# Side-chain swaps in a nanobody against a DUF960 protein

The target is a DUF960 domain-containing protein from Paenibacillaceae.

Target sequence: MFPKHARYVTSRANDMIGPELQVILWSLIDRDLDEGQELDYLQVFTLSIVHDSDRIYQRIRQKQEQPKRKKLHEISGIIEPVSGVTVWIIDSGDYCTMLLPDDY

Starting nanobody, numbered sequentially along the chain: EVQVVESGGGLVQPGGSLRLSCAASGFTLSDGKWDLGWYRQAPGNQHERVAIITSSGFTYYPDSVKGRFTISRDNAKNTGYLQMNSLKSEDTAVYYCAAQNPRRLSVRYWGQGTQVTVSS

Here is the predicted structure of the unmutated complex.
Amino acid sequence: MFPKHARYVTSRANDMIGPELQVILWSLIDRDLDEGQELDYLQVFTLSIVHDSDRIYQRIRQKQEQPKRKKLHEISGIIEPVSGVTVWIIDSGDYCTMLLPDDY
Amino acid sequence: EVQVVESGGGLVQPGGSLRLSCAASGFTLSDGKWDLGWYRQAPGNQHERVAIITSSGFTYYPDSVKGRFTISRDNAKNTGYLQMNSLKSEDTAVYYCAAQNPRRLSVRYWGQGTQVTVSS
């Protein structure tokens, strides 16, 4: 699932999400796979920004339906943090794609 | 050949409700390979997605309809549904059902559309 050698991003997702965050989203899937977790073909990432005093954290909520699972990630030091964006990663078998919901 | 056919459109007053149906043929919703979506287009506008339901049961709604519209599927009847509540004049459009196989993301099968008109 989610083959590492056939990973694509739509032009709209690529414009909305900087390369640093794209790498992080892919790495979250790779971590789940390395831990032997069962993944649904659709991974849903909700991106938001958390302000804590003068510090900024990137919050990423990762969700799937089968099996139902939610994970929360908070990451400091992101150069271009993003809020108000939902990003999908879909496994298509021979390839997988990062996209915005409106691209589906 | 994969086909979907919409029904259930009509004229309704603001605040009213409608339920749209999407009858699938040429494929089986219970085989776990198909996502369903509802889209709408008003004159002079581009298509807007208003709901999707995946084969795994995930649903998505844009903010413009979230809380008012509910997508569902009945795999035994090979049919999808869109329940539309608290309708507004802005919801007036032709509504289209679409079927998509996530293994073939470039391919989407559209119905002919059903008109929904919200006016007093």
């Amino acid at each position: 699932m989610f083959p590492k050698h056939a990973r694509y991003v739509t032009s709209r997702a690529n414009d909305m999400i900087g390369p640093e965050l794209q790498v992080i989203l892919w790495s979250l899937i790779d971590r789940d796979l390395d831990e032997g977790q069962e993944l649904d073909y659709l991974q849903v990432f909700t991106l938001s920004i958390v302000h804590d005093s003068d510090r900024i954290y990137q919050r990423i909520r990762q969700k799937q339906e089968q099996p139902k699972r939610k994970k929360l990630h908070e990451i400091s030091g992101i150069i271009e943090p993003v809020s108000g964006v939902t990003v999908w990663i879909i496994d298509s078998g021979d390839y997988c794609t990062m996209l915005l919901p409106d691209d589906y | 050949e994969v086909q979907v056919v919409e029904s259930g459109g009509g004229l309704v007053q603001p605040g009213g409700s409608l339920r749209l149906s999407c009858a699938a043929s040429g494929f089986t919703l219970s085989d776990g390979k198909w996502d369903l979506g509802w889209y709408r287009q008003a004159p002079g506008n581009q298509h807007e997605r208003v709901a999707i339901i995946t084969s795994s049961g995930f649903t998505y709604y844009p903010d413009s309809v979230k809380g008012r519209f509910t997508i569902s599927r009945d795999n035994a009847k090979n049919t999808g549904y869109l329940q539309m509540n608290s309708l507004k004049s802005e919801d007036t459009a032709v509504y289209y059902c679409a079927a998509q196989n996530p293994r073939r993301l470039s391919v989407r099968y559209w119905g002919q559309g059903t008109q929904v008109t919200v006016s007093s």

All structures and effects described here are predictions from a structural model, and none has been verified by measurement.

## Arg104Lys and Leu105Asp

In the binder's CDR3 loop, Arg104 grazes target Tyr95 and Leu105 rests against target Tyr104. What happens with lysine and aspartate in their places? The pair is expected to hurt, and no reliable binding geometry emerges. Putting a charge at a hydrophobic contact may be the costlier change.

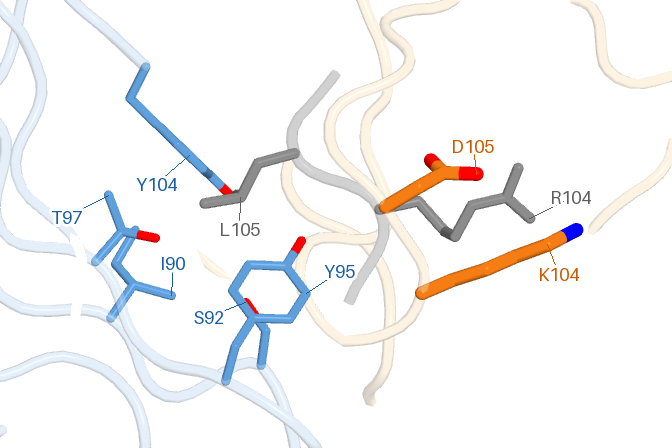
Leu105Asp and Arg104Lys laid onto the earlier pose, with old side chains gray, new ones orange, and target residues, including Tyr95 and Tyr104, blue. The close-ups each come from a single predicted structure, whose polar contacts are dashed; only those that persist from model to model count as bonds in the text.

## Arg104Ala

Does trimming binder Arg104 to alanine matter, given its light touch on target Tyr95? The calculation is essentially indifferent, so the start remains the running best. The long side chain seems to add little, though this variant's placement is uncertain.

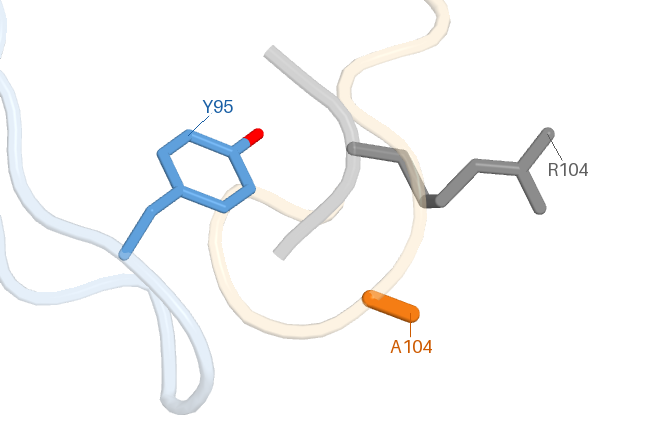
Arg104Ala on the earlier pose, beside target Tyr95.

## Asp35Leu and Ser56Phe

Binder Asp35, in CDR1, hydrogen-bonds to target Tyr41 and Tyr104. Ser56, in CDR2, hydrogen-bonds to target Asp40 and touches Gln66. Can hydrophobic residues stand in? The swaps are predicted to destabilize the complex. The variant cannot be placed confidently, but neither new side chain can form hydrogen bonds, a plausible cause.

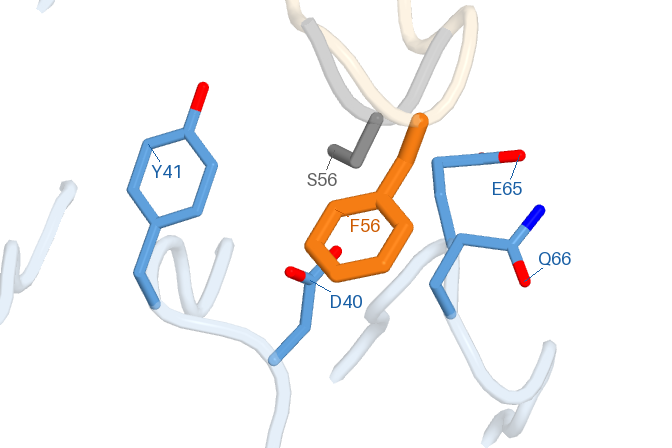
Ser56Phe on the earlier pose, near target Asp40 and Gln66.

## Ser56Glu and Arg104Glu

What about glutamate at both binder Ser56, the partner of target Asp40, and binder Arg104, near target Tyr95? The calculation disfavors this variant and leaves its docking unresolved. Repulsion between binder Glu56 and the target's Asp40 and Glu65 may contribute.

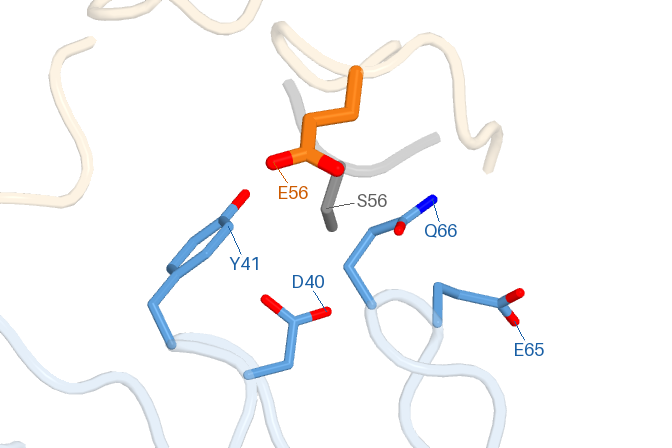
Ser56Glu with target Asp40, Glu65 and Gln66.

## Asp35Phe and Arg104Phe

Binder Asp35 meets target Tyr41 and Tyr104, while binder Arg104 brushes target Tyr95. Would two phenylalanines suit these aromatic neighbors? They are expected to hurt. There is no dependable structure to inspect, but the tyrosines around binder position 35 probably prefer a small hydrogen-bond acceptor to another ring.

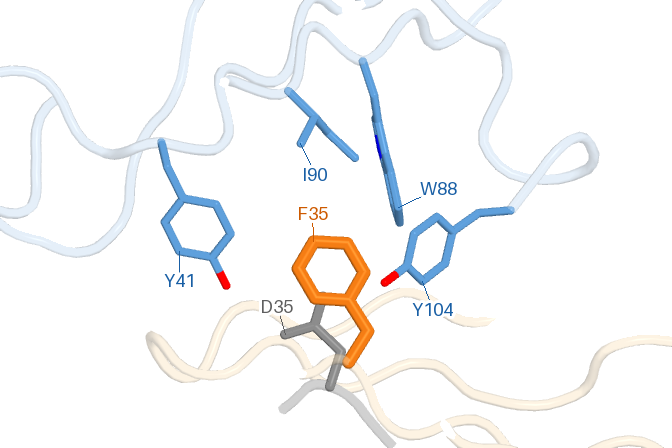
Asp35Phe among target Tyr41, Trp88 and Tyr104.

## Thr54Leu and Tyr60Leu

In CDR2, Thr54 skims target Tyr41 and Leu42, and Tyr60 lies against target Trp88 and Pro101. How does leucine fare at both? The pair is disfavored by the calculation. Without a trustworthy pose, neither swap can be singled out.

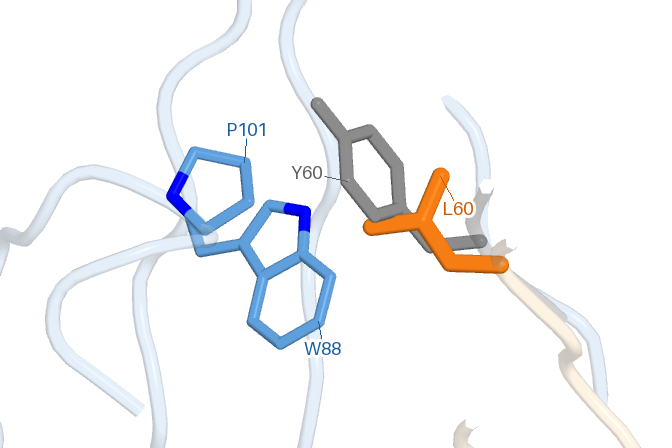
Tyr60Leu beside target Trp88 and Pro101.

## Ile52Tyr

Binder Ile52, in CDR2, nestles against target Trp88 and Tyr104. What does a tyrosine do here? It is predicted to destabilize the complex. The resulting arrangement is unclear, but the space beside those rings may be too tight for a larger residue.

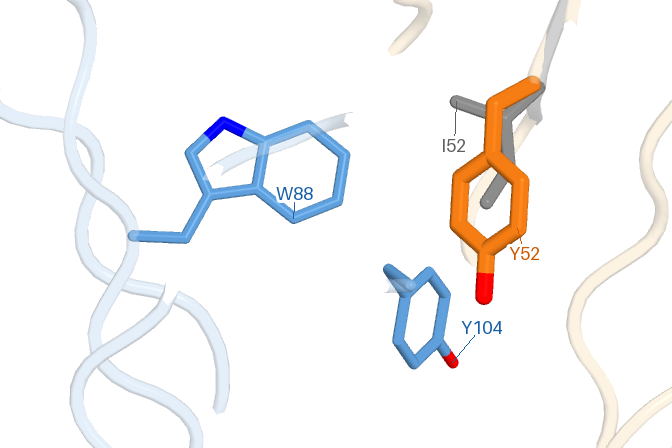
Ile52Tyr on the earlier pose, with target Trp88 and Tyr104.

## Phe58Thr

Phe58, also in CDR2, contacts target Leu42, Val44, Lys63, Glu65 and Trp88. Can threonine do the job? The swap is expected to hurt, and it yields no convincing pose. Threonine is probably too small and polar to cover this patch.

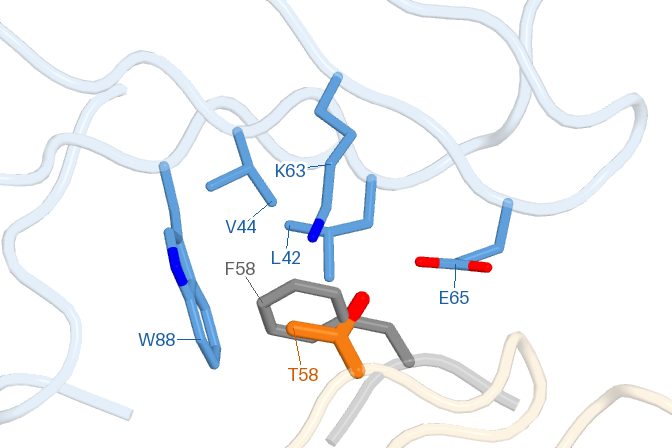
Phe58Thr facing target Leu42, Val44 and Trp88.

## Tyr60Asp

What if binder Tyr60, lying on target Trp88 and Pro101, becomes aspartate? The calculation strongly favors it, and this variant becomes the running best. Asp60 keeps the contact with target Trp88, and binder Leu105 now reaches target Ile90. A small, charged residue may fit this spot more comfortably, though the contacts alone do not explain so large a gain.

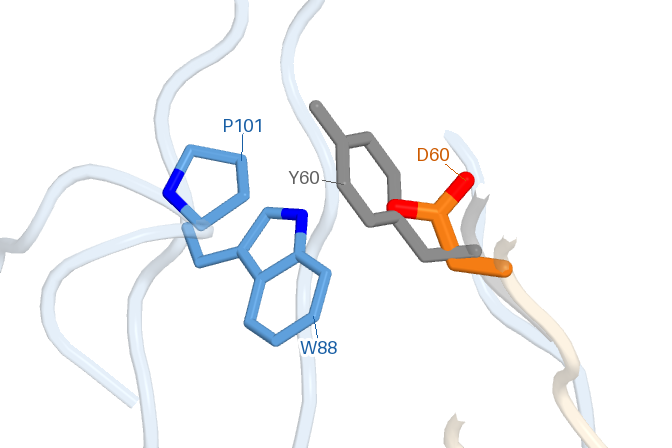
Tyr60Asp beside target Trp88 and Pro101.

## Phe58His and Asp60Phe

Binder Phe58 covers the patch around target Leu42, and binder Asp60 touches target Trp88. How do histidine and phenylalanine compare? They are predicted to destabilize the complex greatly, with no well-defined binding mode. Histidine may be too polar for the patch, while phenylalanine returns a bulky ring to position 60.

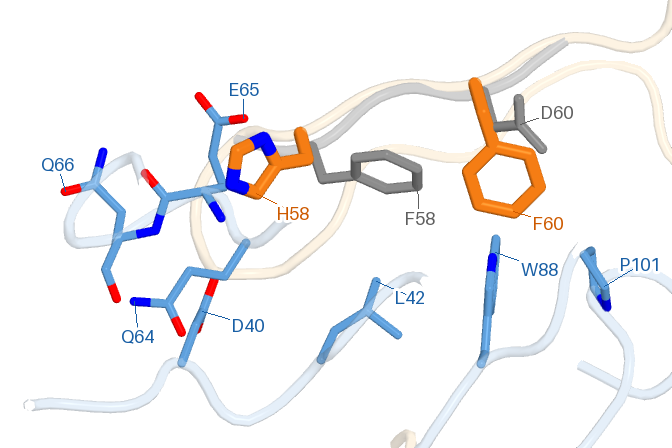
Phe58His and Asp60Phe on the earlier pose, near target Leu42, Trp88 and Pro101.

## Phe58Leu and Arg103Gly

Could leucine replace binder Phe58 on that patch, while glycine replaces CDR3's Arg103, which grazes target Ser92, Gly93 and Tyr95? The combination is expected to hurt. Leu58 still touches target Leu42, Glu65 and Trp88 but misses Val44 and Lys63, and binder Gly103 makes only faint contact. The ring's reach seems to matter, although a floppier CDR3 could also contribute.

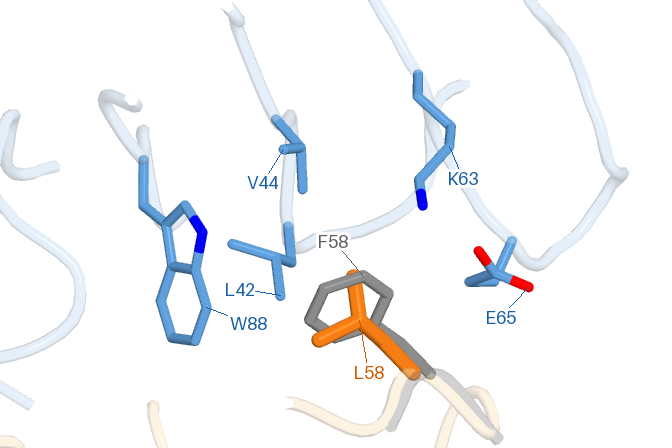
Phe58Leu with target Leu42, Val44, Lys63 and Trp88.

## Asp60Phe and Arg103Ser

Binder Asp60 sits against target Trp88, and binder Arg103 lies loosely near target Ser92. What do phenylalanine and serine bring? The calculation strongly disfavors them. Yet Phe60 touches target Trp88 and Pro101, and binder Arg49 gains a salt bridge to target Asp102. These added contacts do not account for the drop, which may reflect the loss of aspartate at 60.

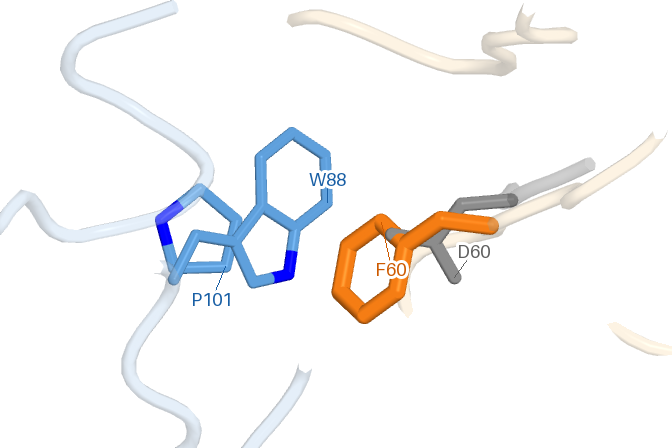
Asp60Phe beside target Trp88 and Pro101.

## Gln100Gly and Pro102Ile

In CDR3, Gln100 leans on target Tyr104, while Pro102 touches target Tyr41 and makes a backbone hydrogen bond to target Ser92. What follows from glycine and isoleucine? The pair is predicted to stabilize the complex and joins Asp60 in the running best.

Gly100 scarcely meets the target, but Ile102 contacts target Tyr41, Trp88, Ile90 and Tyr104, and binder Arg103 forms a salt bridge with target Asp91. These gains may outweigh the hydrogen bonds to target Tyr41 lost by binder Asp35 and the Ser55 backbone.

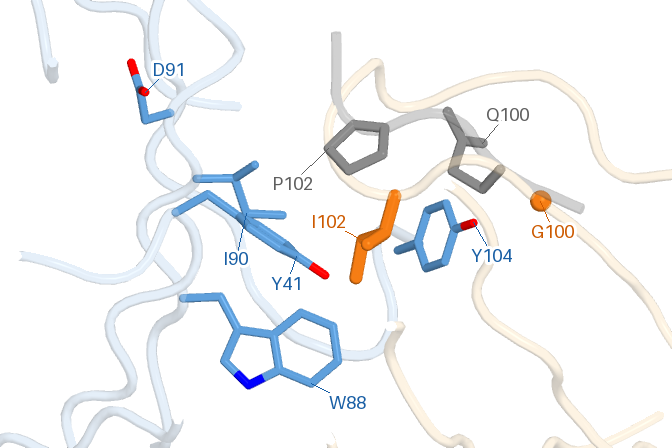
Pro102Ile and Gln100Gly among target Tyr41, Trp88, Ile90 and Tyr104.

## Ile102Ser and Arg103Tyr

With binder Ile102 in that hydrophobic cluster and binder Arg103 paired with target Asp91, how do serine and tyrosine perform? They are expected to hurt badly, and the model cannot settle on a pose. Serine offers little hydrophobic surface and tyrosine cannot form the salt bridge, so either could be responsible.

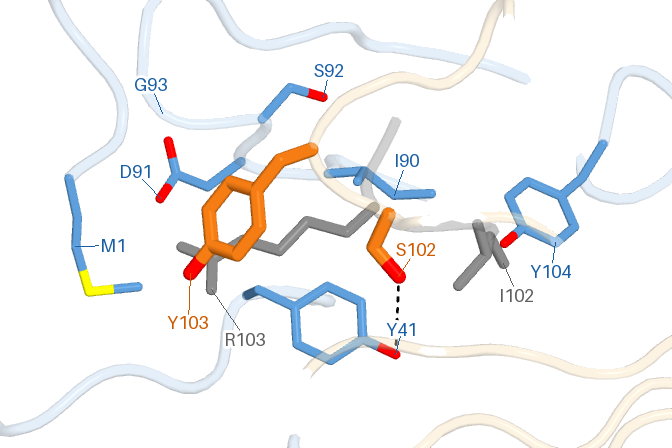
Ile102Ser and Arg103Tyr near target Tyr41, Ile90 and Asp91.

## Thr54Trp and Asp60Ile

Binder Thr54 skims target Tyr41 and Leu42, and binder Asp60 now only brushes target Trp88 and Pro101. Would tryptophan and isoleucine make more of these surfaces? The variant is heavily disfavored by the calculation, and its placement is unreliable. Tryptophan may crowd the interface, and position 60 again trades its charge for a hydrophobic group.

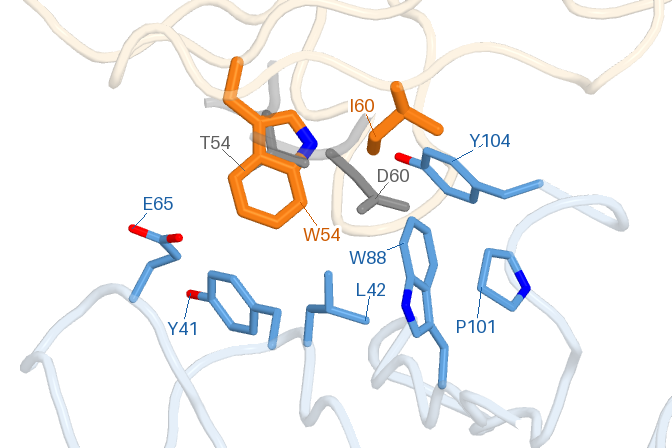
Thr54Trp and Asp60Ile with target Tyr41, Leu42, Trp88 and Pro101.

## Ile52Gln and Arg108Lys

Binder Ile52 and CDR3's Arg108 both press against target Tyr104. Can glutamine and lysine take over? The swaps are predicted to destabilize the complex substantially. Both new residues still touch that tyrosine, so the contacts give no clear explanation. Burying a polar amide at 52 is one possible cost.

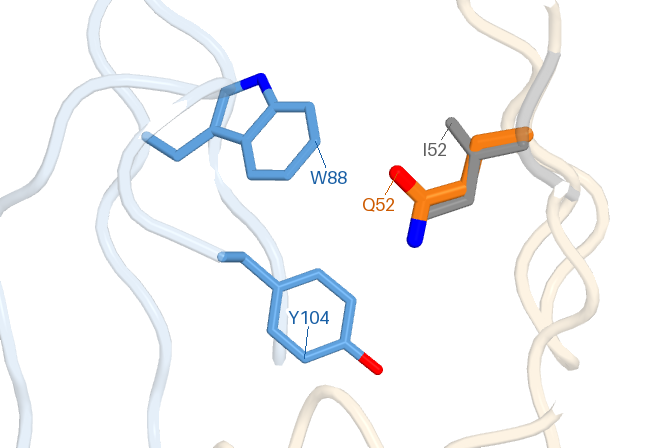
Ile52Gln beside target Trp88 and Tyr104.

## Gly100Gln and Arg104Lys

Binder Gly100 hardly reaches target Tyr104, and binder Arg104 now hydrogen-bonds to the backbone of target Ser92. What if glutamine returns at 100, with lysine at 104? This is expected to help, and the variant becomes the running best.

Gln100 rests on target Tyr104 again, while Lys104 just grazes target Tyr95. Binder Asp35 and the Ser55 backbone regain hydrogen bonds to target Tyr41, and binder Tyr39 bonds to the backbone of target Tyr104. That network may outweigh the loss of Ser55's side-chain bond and of Ile102's contacts with target Trp88 and Ile90.

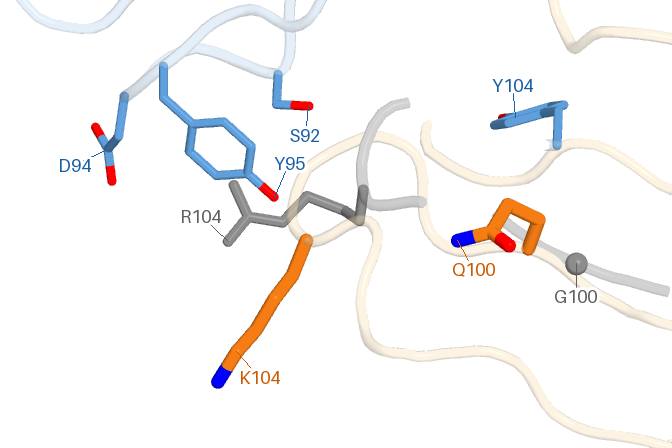
Gly100Gln and Arg104Lys near target Ser92, Tyr95 and Tyr104.

## Gln100Arg and Leu105Pro

Binder Gln100 touches target Tyr104, and the backbone of binder Leu105 hydrogen-bonds to target Tyr95. How do arginine and proline fit? The calculation strongly disfavors them. Arg100 keeps its neighbor and Pro105 touches target Ser92 and Tyr95, but the backbone bond disappears, as does binder Tyr39's bond to target Tyr104. Proline's missing amide hydrogen and arginine's bulk are both plausible causes.

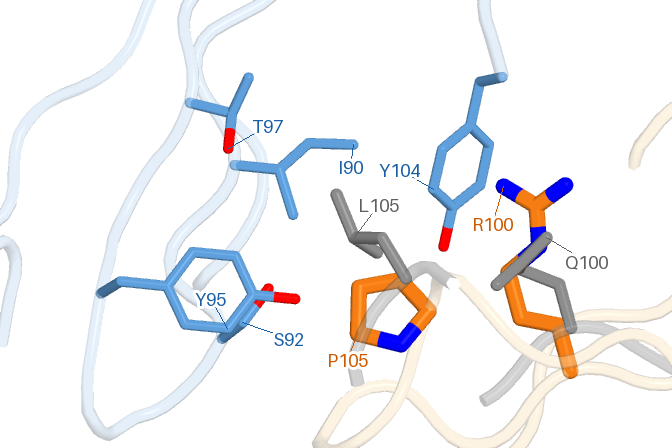
Gln100Arg and Leu105Pro with target Ser92, Tyr95 and Tyr104.

## Phe58Lys

Binder Phe58 touches target Glu65 as well as Leu42, Val44, Lys63 and Trp88. Could lysine take advantage of that acidic neighbor? It is predicted to destabilize the complex severely, leaving no credible pose. A flexible, charged chain probably cannot replace a ring on this largely hydrophobic surface.

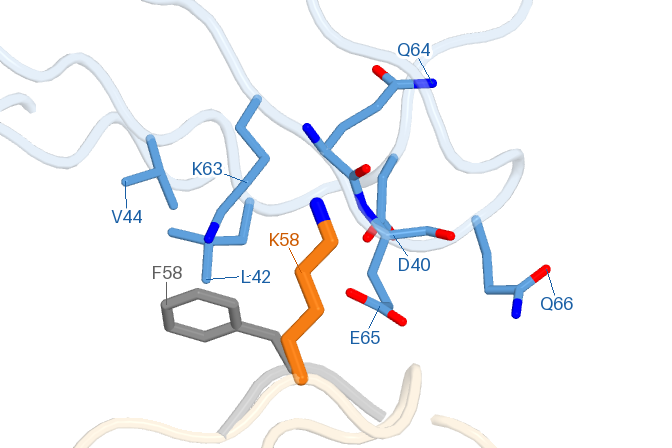
Phe58Lys on the earlier pose, near target Leu42, Val44, Lys63 and Glu65.

## Tyr60Asp, Pro102Ile and Arg104Lys together

The best design overall carries these three swaps, with position 100 back at glutamine. The calculation strongly favors it over the start, and its interface is modelled with confidence.

Final sequence: EVQVVESGGGLVQPGGSLRLSCAASGFTLSDGKWDLGWYRQAPGNQHERVAIITSSGFTDYPDSVKGRFTISRDNAKNTGYLQMNSLKSEDTAVYYCAAQNIRKLSVRYWGQGTQVTVSS

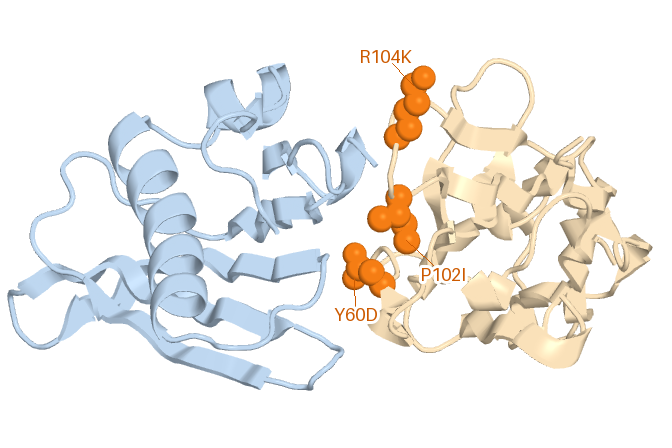
The whole final complex, with the target pale blue, the binder pale orange, and the side chains changed by Tyr60Asp, Pro102Ile and Arg104Lys as orange spheres.

## What this target wants from a binder

The predictions favor hydrophobic CDR2 side chains of the right size: phenylalanine at 58 to span target Leu42, Val44 and Trp88, and a compact isoleucine at 52 against target Trp88 and Tyr104. At binder position 60 they favor aspartate, the only swap predicted to help on its own.

Polar binder residues complete the modelled interface. Asp35 hydrogen-bonds to target Tyr41 and Tyr104, Ser56 to target Asp40, and framework Tyr39 and Arg49 to the backbone of target Tyr104. In CDR3, the favored combination places Gln100 on target Tyr104 and Ile102 on target Tyr41, with the Leu105 backbone bonded to target Tyr95. Binder position 104 seems less demanding.

The predictions argue against small or charged residues at binder position 58 and against tyrosine at 52. Paired swaps also suggest avoiding hydrophobic residues at 35 and 60, bulky or acidic ones at 56, and proline or aspartate at 105.